Client: Which surface of the target does my nanobody cover? The target is ribosomal RNA small subunit methyltransferase D from a gammaproteobacterium, possibly just one domain.

Target sequence: MSAMGGSMDKIIVLDLFSGSGALGLEALSRGASSAVFVEQDRGALSILRGNIELLGAWDKCMVVEDDVFHYLDGNREVFDLALADPPYGTSASVSLVSFFLQKPFARELWLEHRWGEELGTPDIARTRRYGDTALTTLAT

Starting nanobody: EVQLVESGGGLVQAGGSLRLFCAASGFISDRSLSAWLRQAPGKRREWVALIFGNDNPKYADSVKDRFTISRDNAKNTVSLQMNSLKPEDTAIYFCARPDSERRFLWGQGTQVTVSS

Backbone model:
């Protein structure tokens, strides 16, 4: 996440497929005002909650135990930044891009995925390669 | 400065019901996220229920089918109807909503105690 340059002041972040919360917690460390974490795996949730407690960041965090697409279907908030690192080897990345293009849930989506994966992104999307992984950003 | 105030907590026997209310002292967007969380003694704060605008409520598995979150935009309140209460529901309950600067506003909390 070295691409997280600059101020994140006064933004709310959505961390999808949060895992340990690395992406959302890094955004908070760079000044984001708050973060919502969506994760359904109970083991990952235990780690995520522990990391929030260790960092003393609980007043800036909301942890939602839910499937990402179920969460997004009901979501009415437009986040300032959405971060996602979907499970490797699934169609989640393609589905998330499709969802974002039809119903933007954030002003920007930063998606980590496998390099070379066909995402169906528009020409204005930007993709940067980091070895076997890539970061694709979409904006509204 | 907007403040949130929770009310409606108290002591209740297992199987009973309570209704919690969260009132905002100023403007909060009618489409923003509103949530209830709880913190039991010795435990981390956990999410209980959330709602976006006037519909699409979501619940933690531990309270699903027993709790109902609702929002009254005219009164600028969010409520939590809690039915079939269990001793495990004993906690301080907090409401949370983002403000115009994207920070979570938290109330002071209201104590719910469920006796067996």
């Amino acid at each position: 996440m070295s691409a997280m340059g600059g101020s994140m002041d006064k933004i709310i972040v959505l961390d999808l497929f949060s895992g340990s919360g690395a992406l959302g917690l890094e955004a908070l460390s760079r000044g984001a005002s708050s973060a919502v974490f969506v994760e359904q795996d109970r083991g990952a949730l235990s780690i995520l909650r522990g990391n929030i407690e260790l960092l003393g960041a609980w007043d800036k965090c909301m942890v939602v135990e839910d499937d990402v697409f179920h969460y997004l279907d009901g979501n009415r908030e437009v986040f300032d930044l959405a971060l996602a690192d979907p499970p490797y080897g699934t169609s989640a990345s393609v589905s998330l891009v499709s969802f974002f293009l039809q119903k933007p849930f954030a002003r920007e989506l930063w998606l980590e995925h496998r390099w070379g994966e066909e995402l169906g992104t528009p020409d204005i999307a930007r993709t940067r390669r980091y070895g076997d992984t890539a970061l694709t950003t979409l904006a509204t | 400065e907007v403040q949130l105030v929770e009310s409606g907590g108290g002591l209740v026997q297992a199987g009973g019901s309570l209704r919690l209310f969260c009132a905002a002292s100023g403007f909060i967007s009618d489409r923003s996220l509103s949530a209830w969380l709880r913190q039991a003694p010795g435990k981390r704060r956990e999410w209980v229920a959330l709602i976006f605008g006037n519909d699409n409520p979501k619940y933690a598995d531990s309270v699903k089918d027993r709790f109902t979150i609702s929002r009254d935009n005219a009164k600028n309140t969010v409520s939590l109807q809690m039915n079939s209460l269990k001793p495990e529901d004993t906690a301080i309950y907090f409401c949370a909503r983002p403000d115009s600067e994207r920070r979570f506003l938290w109330g002071q909390g209201t104590q719910v105690t469920v006796s067996s």

Consultant: It lies across strands bearing the target's Ile12, Met62 and Val64. Around them are helical residues such as Trp58 and Tyr71, and charged loops carrying Lys10, Glu77 and Asp80. Numbering runs sequentially along each chain, without an antibody scheme. Every structure and effect here is a computer prediction, with no laboratory measurement behind it.

Client: What happens in the first round, with R102K and F104D in CDR3?

Consultant: Predicted affinity falls sharply, and no reliable binding arrangement emerges. The binder's Arg102 starts with salt bridges to the target's Glu77 and Asp80, while its Phe104 rests against the target's Ile12, Ser34, Lys60, Cys61 and Met62. Aspartate probably suits that partly oily patch badly, and lysine offers fewer hydrogen bonds than arginine, but their effects cannot be separated.

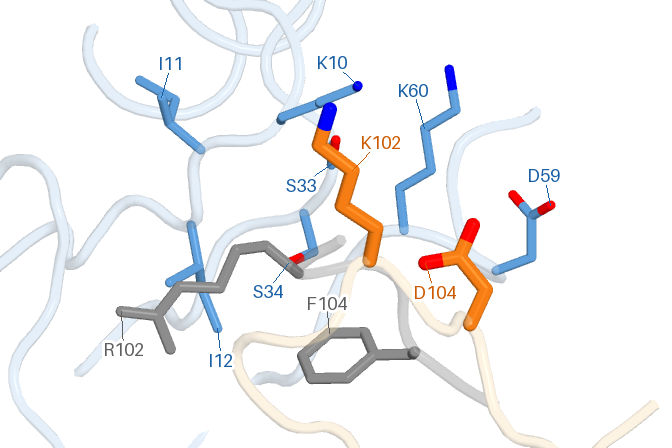
R102K and F104D overlaid on the earlier pose near target Lys10, Ile12 and Lys60, with old side chains gray, new ones orange and target residues blue. These views use one predicted model apiece and draw its polar contacts as dashes; the discussion ignores those that don't recur across predictions.

Client: And L33H with F104Q?

Consultant: The predicted effect is strongly negative, leaving the docking uncertain. The binder's Leu33, in CDR1, and Phe104 both lean on the target's Met62. Making both polar plausibly strips that methionine of hydrophobic cover.

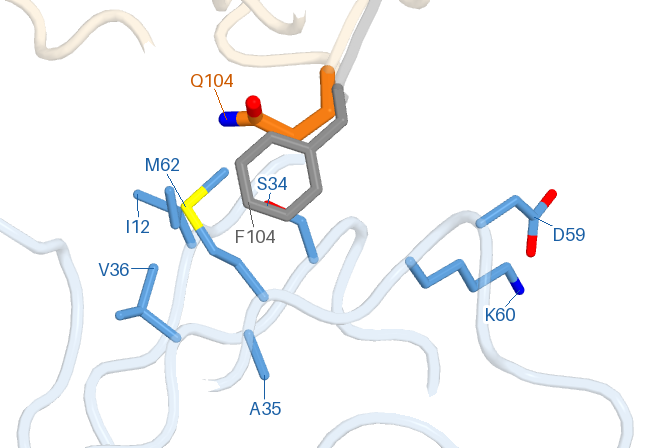
F104Q overlaid on the earlier pose near target Ile12, Ser34 and Met62.

Client: What about L33P, R102S and F104D together?

Consultant: Again predicted affinity falls steeply, without a dependable complex. Proline lacks the backbone NH that the binder's Leu33 may use in its hydrogen bond to the target's Glu77. Serine cannot form salt bridges, and aspartate removes the aromatic ring. Any of these could contribute.

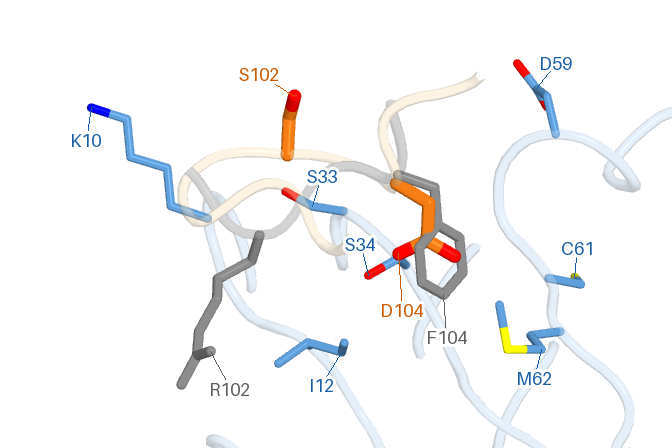
R102S and F104D overlaid on the earlier pose near target Lys10, Ile12 and Met62.

Client: How do R31K in CDR1 and F52L in CDR2 fare?

Consultant: They have a large negative predicted effect, and the binder's placement becomes unclear. Its Arg31 only grazes the target's Arg76, whereas its Phe52 lies against the target's Tyr71 and the stretch from Gly74 to Glu77. Leucine may fill that space poorly, though neither replacement is tested alone.

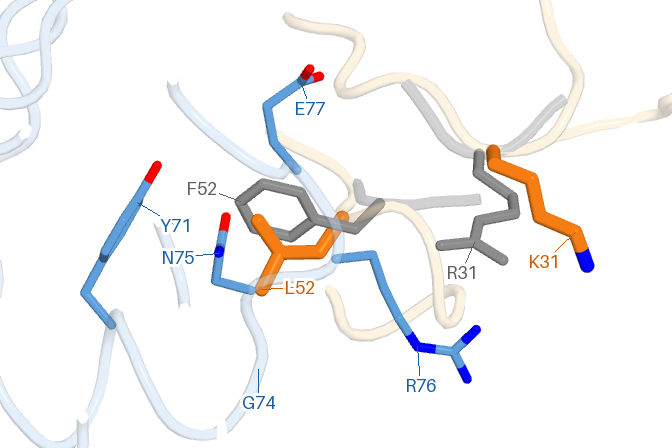
F52L and R31K overlaid on the earlier pose near target Tyr71, Arg76 and Glu77.

Client: What does F104Y do by itself?

Consultant: Predicted affinity falls a long way, with no trustworthy pose. Tyrosine adds only a hydroxyl to the binder's Phe104, so I infer that the site by the target's Ile12 and Met62 has little tolerance for extra length or polarity.

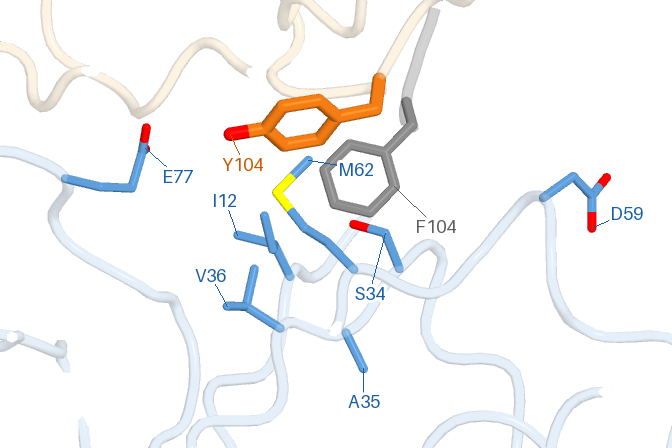
F104Y overlaid on the earlier pose near target Ile12, Val36 and Met62.

Client: And F52W combined with F104Y?

Consultant: The predicted effect is heavily negative, and the complex stays unresolved. Tryptophan could crowd the target's Tyr71 and neighboring loop, but F104Y does comparable damage alone, so we learn little about binder position 52.

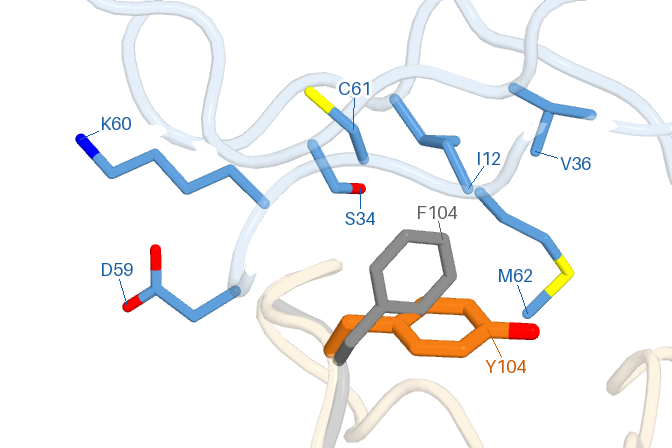
F104Y overlaid on the earlier pose near target Ile12, Lys60 and Met62.

Client: What comes of S32M, A35L and R102N?

Consultant: Predicted affinity falls greatly, and no convincing fit appears. The binder's Ser32 just brushes the target's Glu77, and its small Ala35 sits against the target's Met62, where leucine might be cramped. Asparagine also forfeits the charge of the binder's Arg102. The blame cannot be divided.

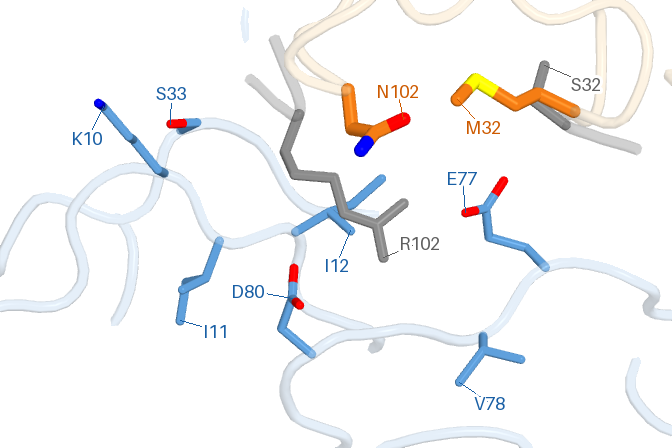
R102N and S32M overlaid on the earlier pose near target Lys10, Glu77 and Asp80.

Client: What about L50D in CDR2?

Consultant: This replacement has a large negative predicted effect, leaving the binding mode undefined. The binder's Leu50 touches the target's Val64, and burying a carboxylate beside valine probably costs hydration without supplying a partner.

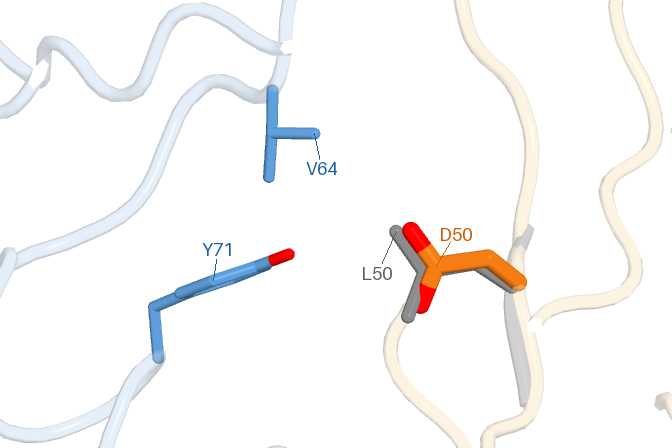
L50D overlaid on the earlier pose near target Val64 and Tyr71.

Client: And S32R in CDR1?

Consultant: Predicted affinity rises, making this the best design so far. Where serine hardly reaches the target's Glu77, arginine forms a salt bridge, likely helped by its length and positive charge. The binder's Leu33 and Gly53 also gain contacts with that glutamate, while its Arg102 loses the bridge to it.

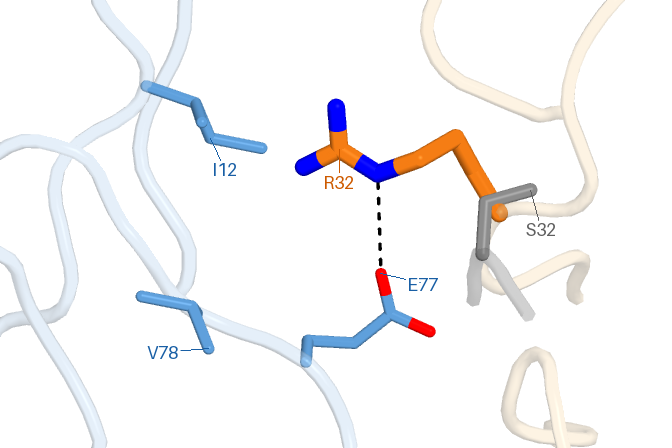
S32R beside target Ile12, Glu77 and Val78.

Client: Building on that, what do F52Q, K58M and P98L do?

Consultant: Their predicted effect is positive, and all three carry forward. The binder's Gln52 trades ring packing for hydrogen bonds to the target's Asn75 and the backbone of Glu77, which seems to suit this polar loop. Its Met58, in CDR2, gives up lysine's salt bridge to the target's Asp66 and hydrogen bonds to His70, but still nestles against His70 and Tyr71. Its Leu98, in CDR3, touches the target's Ile12, as proline does. No single replacement can take the credit.

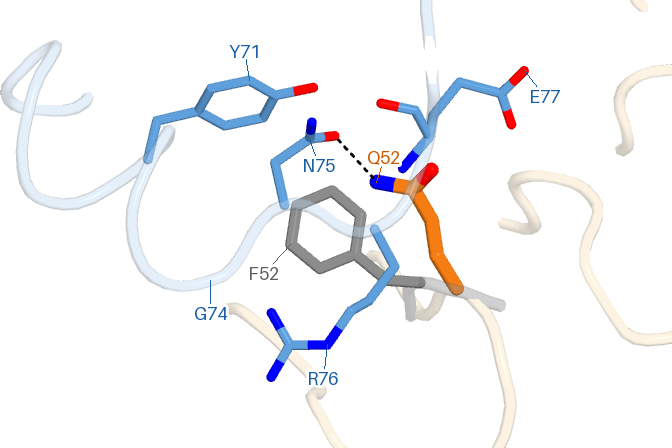
F52Q beside target Tyr71, Asn75 and Glu77.

Client: How about L98M with R102Q?

Consultant: Predicted affinity falls far below the best design so far, with no credible pose. Methionine stays hydrophobic beside the target's Ile12, but glutamine cannot reproduce the salt bridges from the binder's Arg102 to the target's Glu77 and Asp80. I suspect the lost charge, though it is not isolated.

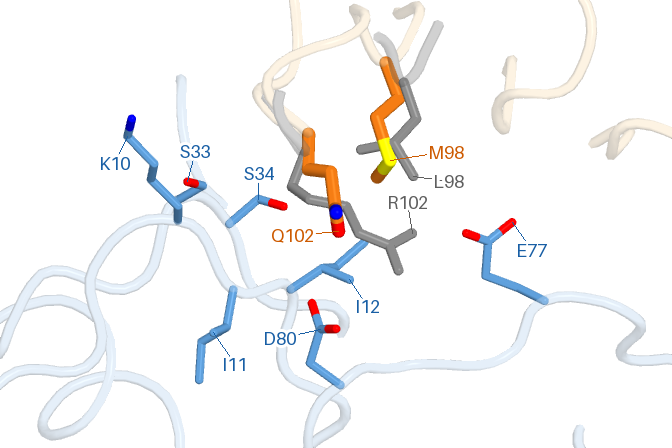
R102Q and L98M beside target Ile12, Glu77 and Asp80.

Client: What does E101Y in CDR3 do?

Consultant: The predicted effect is negative. In the best design so far, the binder's Glu101 forms a salt bridge with the target's Lys10, whereas tyrosine merely skims the target's Ser33. The binder's Arg102 also loses contact with that lysine, suggesting the acid helps seat the loop.

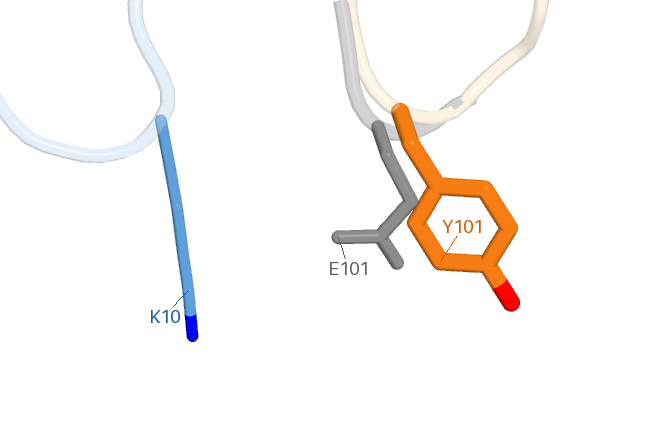
E101Y beside target Lys10.

Client: And R32Y, L50Y and N56R?

Consultant: Predicted affinity falls severely, and the docking becomes unreliable. Tyr32 cannot keep the binder's salt bridge to the target's Glu77. In the binder's CDR2, Tyr50 adds bulk near the target's Val64, and Arg56 displaces an asparagine hydrogen-bonded to the backbone of the target's Gly74. Each is a possible cause.

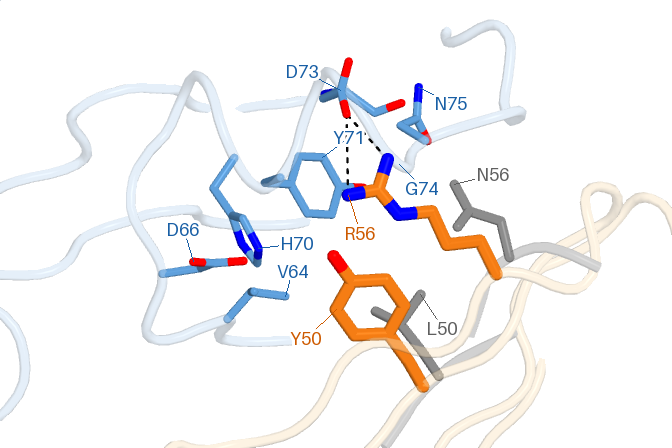
N56R and L50Y beside target Val64, Tyr71 and Gly74.

Client: What happens with L33I and M58H?

Consultant: The predicted effect is positive, giving a new best design so far. The binder's Ile33 settles against the target's Glu77, which leucine by now scarcely touches. Its His58 exchanges methionine's contacts with the target's His70 and Gly74 for Val64 and Asp66, keeping Tyr71. A ring that both packs and hydrogen-bonds to Asp66 plausibly suits this mixed surface. The binder's framework Trp47 also gains a hydrogen bond to the backbone of the target's Cys61, so the benefit may be shared.

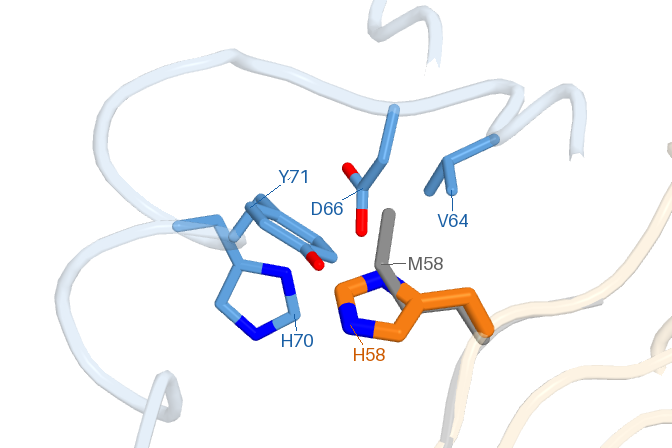
M58H beside target Val64, Asp66 and Tyr71, with the old binder overlaid on the new pose.

Client: What about F104L?

Consultant: Predicted affinity falls substantially. The binder's Leu104 still touches the target's Lys60 and Met62, but leaves Ser34 for Asp59 and Cys61. The binder's Trp47 loses its new hydrogen bond too. Hydrophobicity alone seems insufficient here, and the flat ring's shape probably matters.

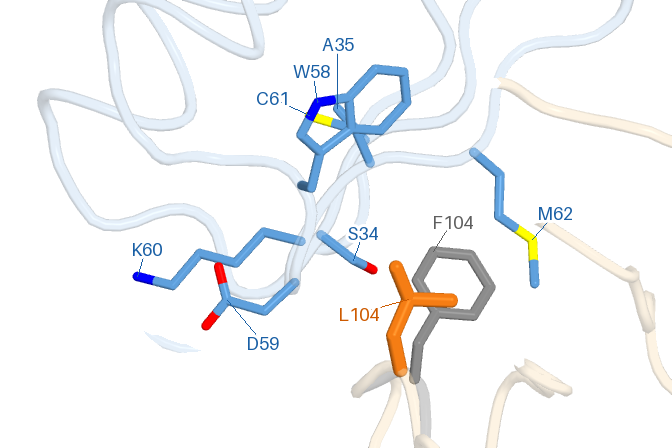
F104L beside target Ser34, Lys60 and Met62.

Client: And F104Y in this background?

Consultant: The predicted effect is again strongly negative, with no settled arrangement. The binder's Phe104 now sits against the target's Ser34, Lys60 and Met62, and this site apparently still cannot accommodate the hydroxyl.

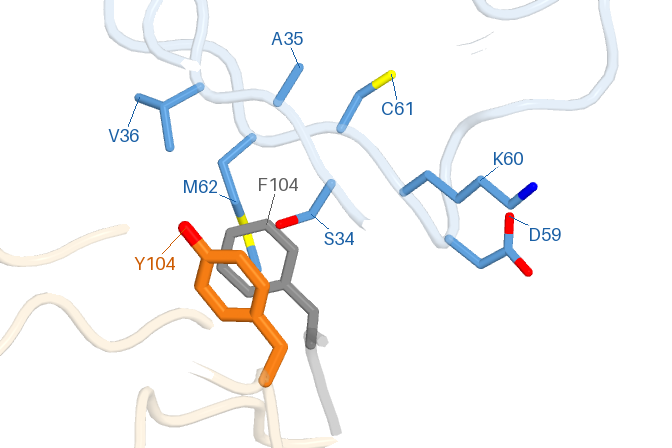
F104Y beside target Ser34, Lys60 and Met62.

Client: How does N56T fare?

Consultant: Predicted affinity rises, and the replacement joins the best design so far. The binder's Asn56 at this stage hydrogen-bonds to the backbone of the target's His70 and rests on Gly74, while threonine only grazes both. Elsewhere, the binder's Ile33 gains a backbone hydrogen bond to the target's Glu77, and its Arg102 loses the salt bridge there. These contacts do not clearly explain the gain.

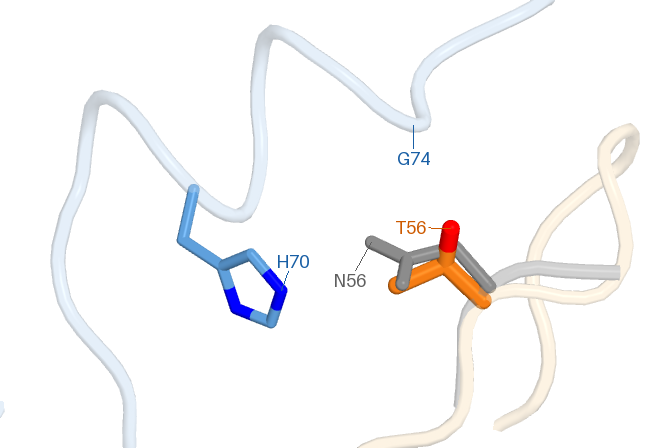
N56T beside target His70 and Gly74.

Client: What do N54E, H58R and Y59N in CDR2 do?

Consultant: Together they have a large negative predicted effect. The binder's Glu54 lacks asparagine's contacts with the target's Gly74 and Arg76, and its Asn59 loses tyrosine's faint touch on the target's Glu65. Its Arg58 reaches the target's His70 but abandons Val64, Asp66 and Tyr71. Losing histidine's fit may matter, but the three are not separated.

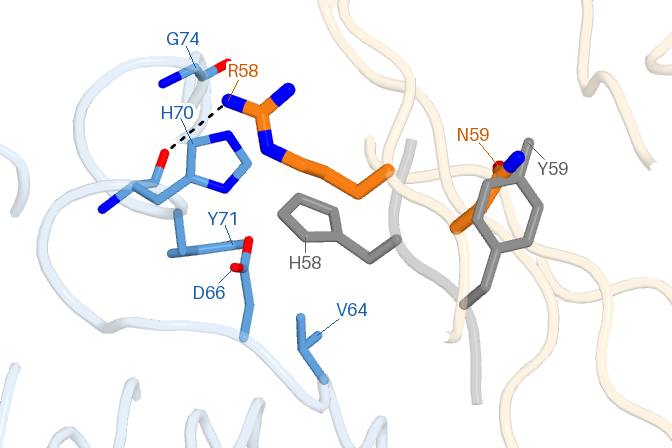
H58R and Y59N beside target Val64, Asp66, His70 and Tyr71.

Client: Which design comes out best overall?

Consultant: The one from the N56T round, carrying S32R, L33I, F52Q, N56T, K58H and P98L relative to the start. Its predicted affinity is far higher, and its interface is modelled with confidence.

Final nanobody: EVQLVESGGGLVQAGGSLRLFCAASGFISDRRISAWLRQAPGKRREWVALIQGNDTPHYADSVKDRFTISRDNAKNTVSLQMNSLKPEDTAIYFCARLDSERRFLWGQGTQVTVSS

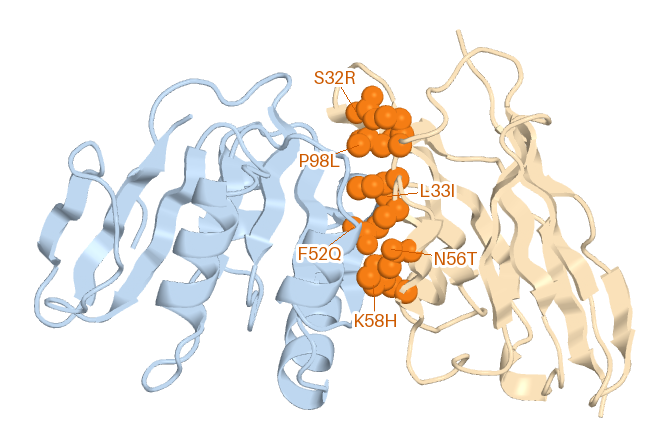
The whole final complex, with the target pale blue, the binder pale orange and side chains differing from the start as orange spheres.

Client: So what does this target want from a binder?

Consultant: The predictions favor hydrophobic cover over the target's Met62, supplied by the binder's Ala35, Leu37, Trp47, Leu50, Phe104 and Trp106. Phenylalanine at 104 is the clearest preference, since both tyrosine and leucine lower predicted affinity on their own.

Around that center, they favor positive charge facing the target's acids, with the binder's Arg32 at Glu77 and its Arg102 at Asp80, although position 102 is never changed alone. Glutamate is preferred to tyrosine at binder position 101, near the target's Lys10, and small, polar threonine to asparagine at 56. The binder's Gln52 and His58 offer hydrogen bonding and packing around the target's Tyr71 and Asp66, while its Ile33 meets the target's Glu77 and its Leu98 covers Ile12. Those four are supported only in combinations.

The predictions argue against disturbing the binder's Phe104, placing an acid at position 50, or giving up the charged side chains at 32, 101 and 102.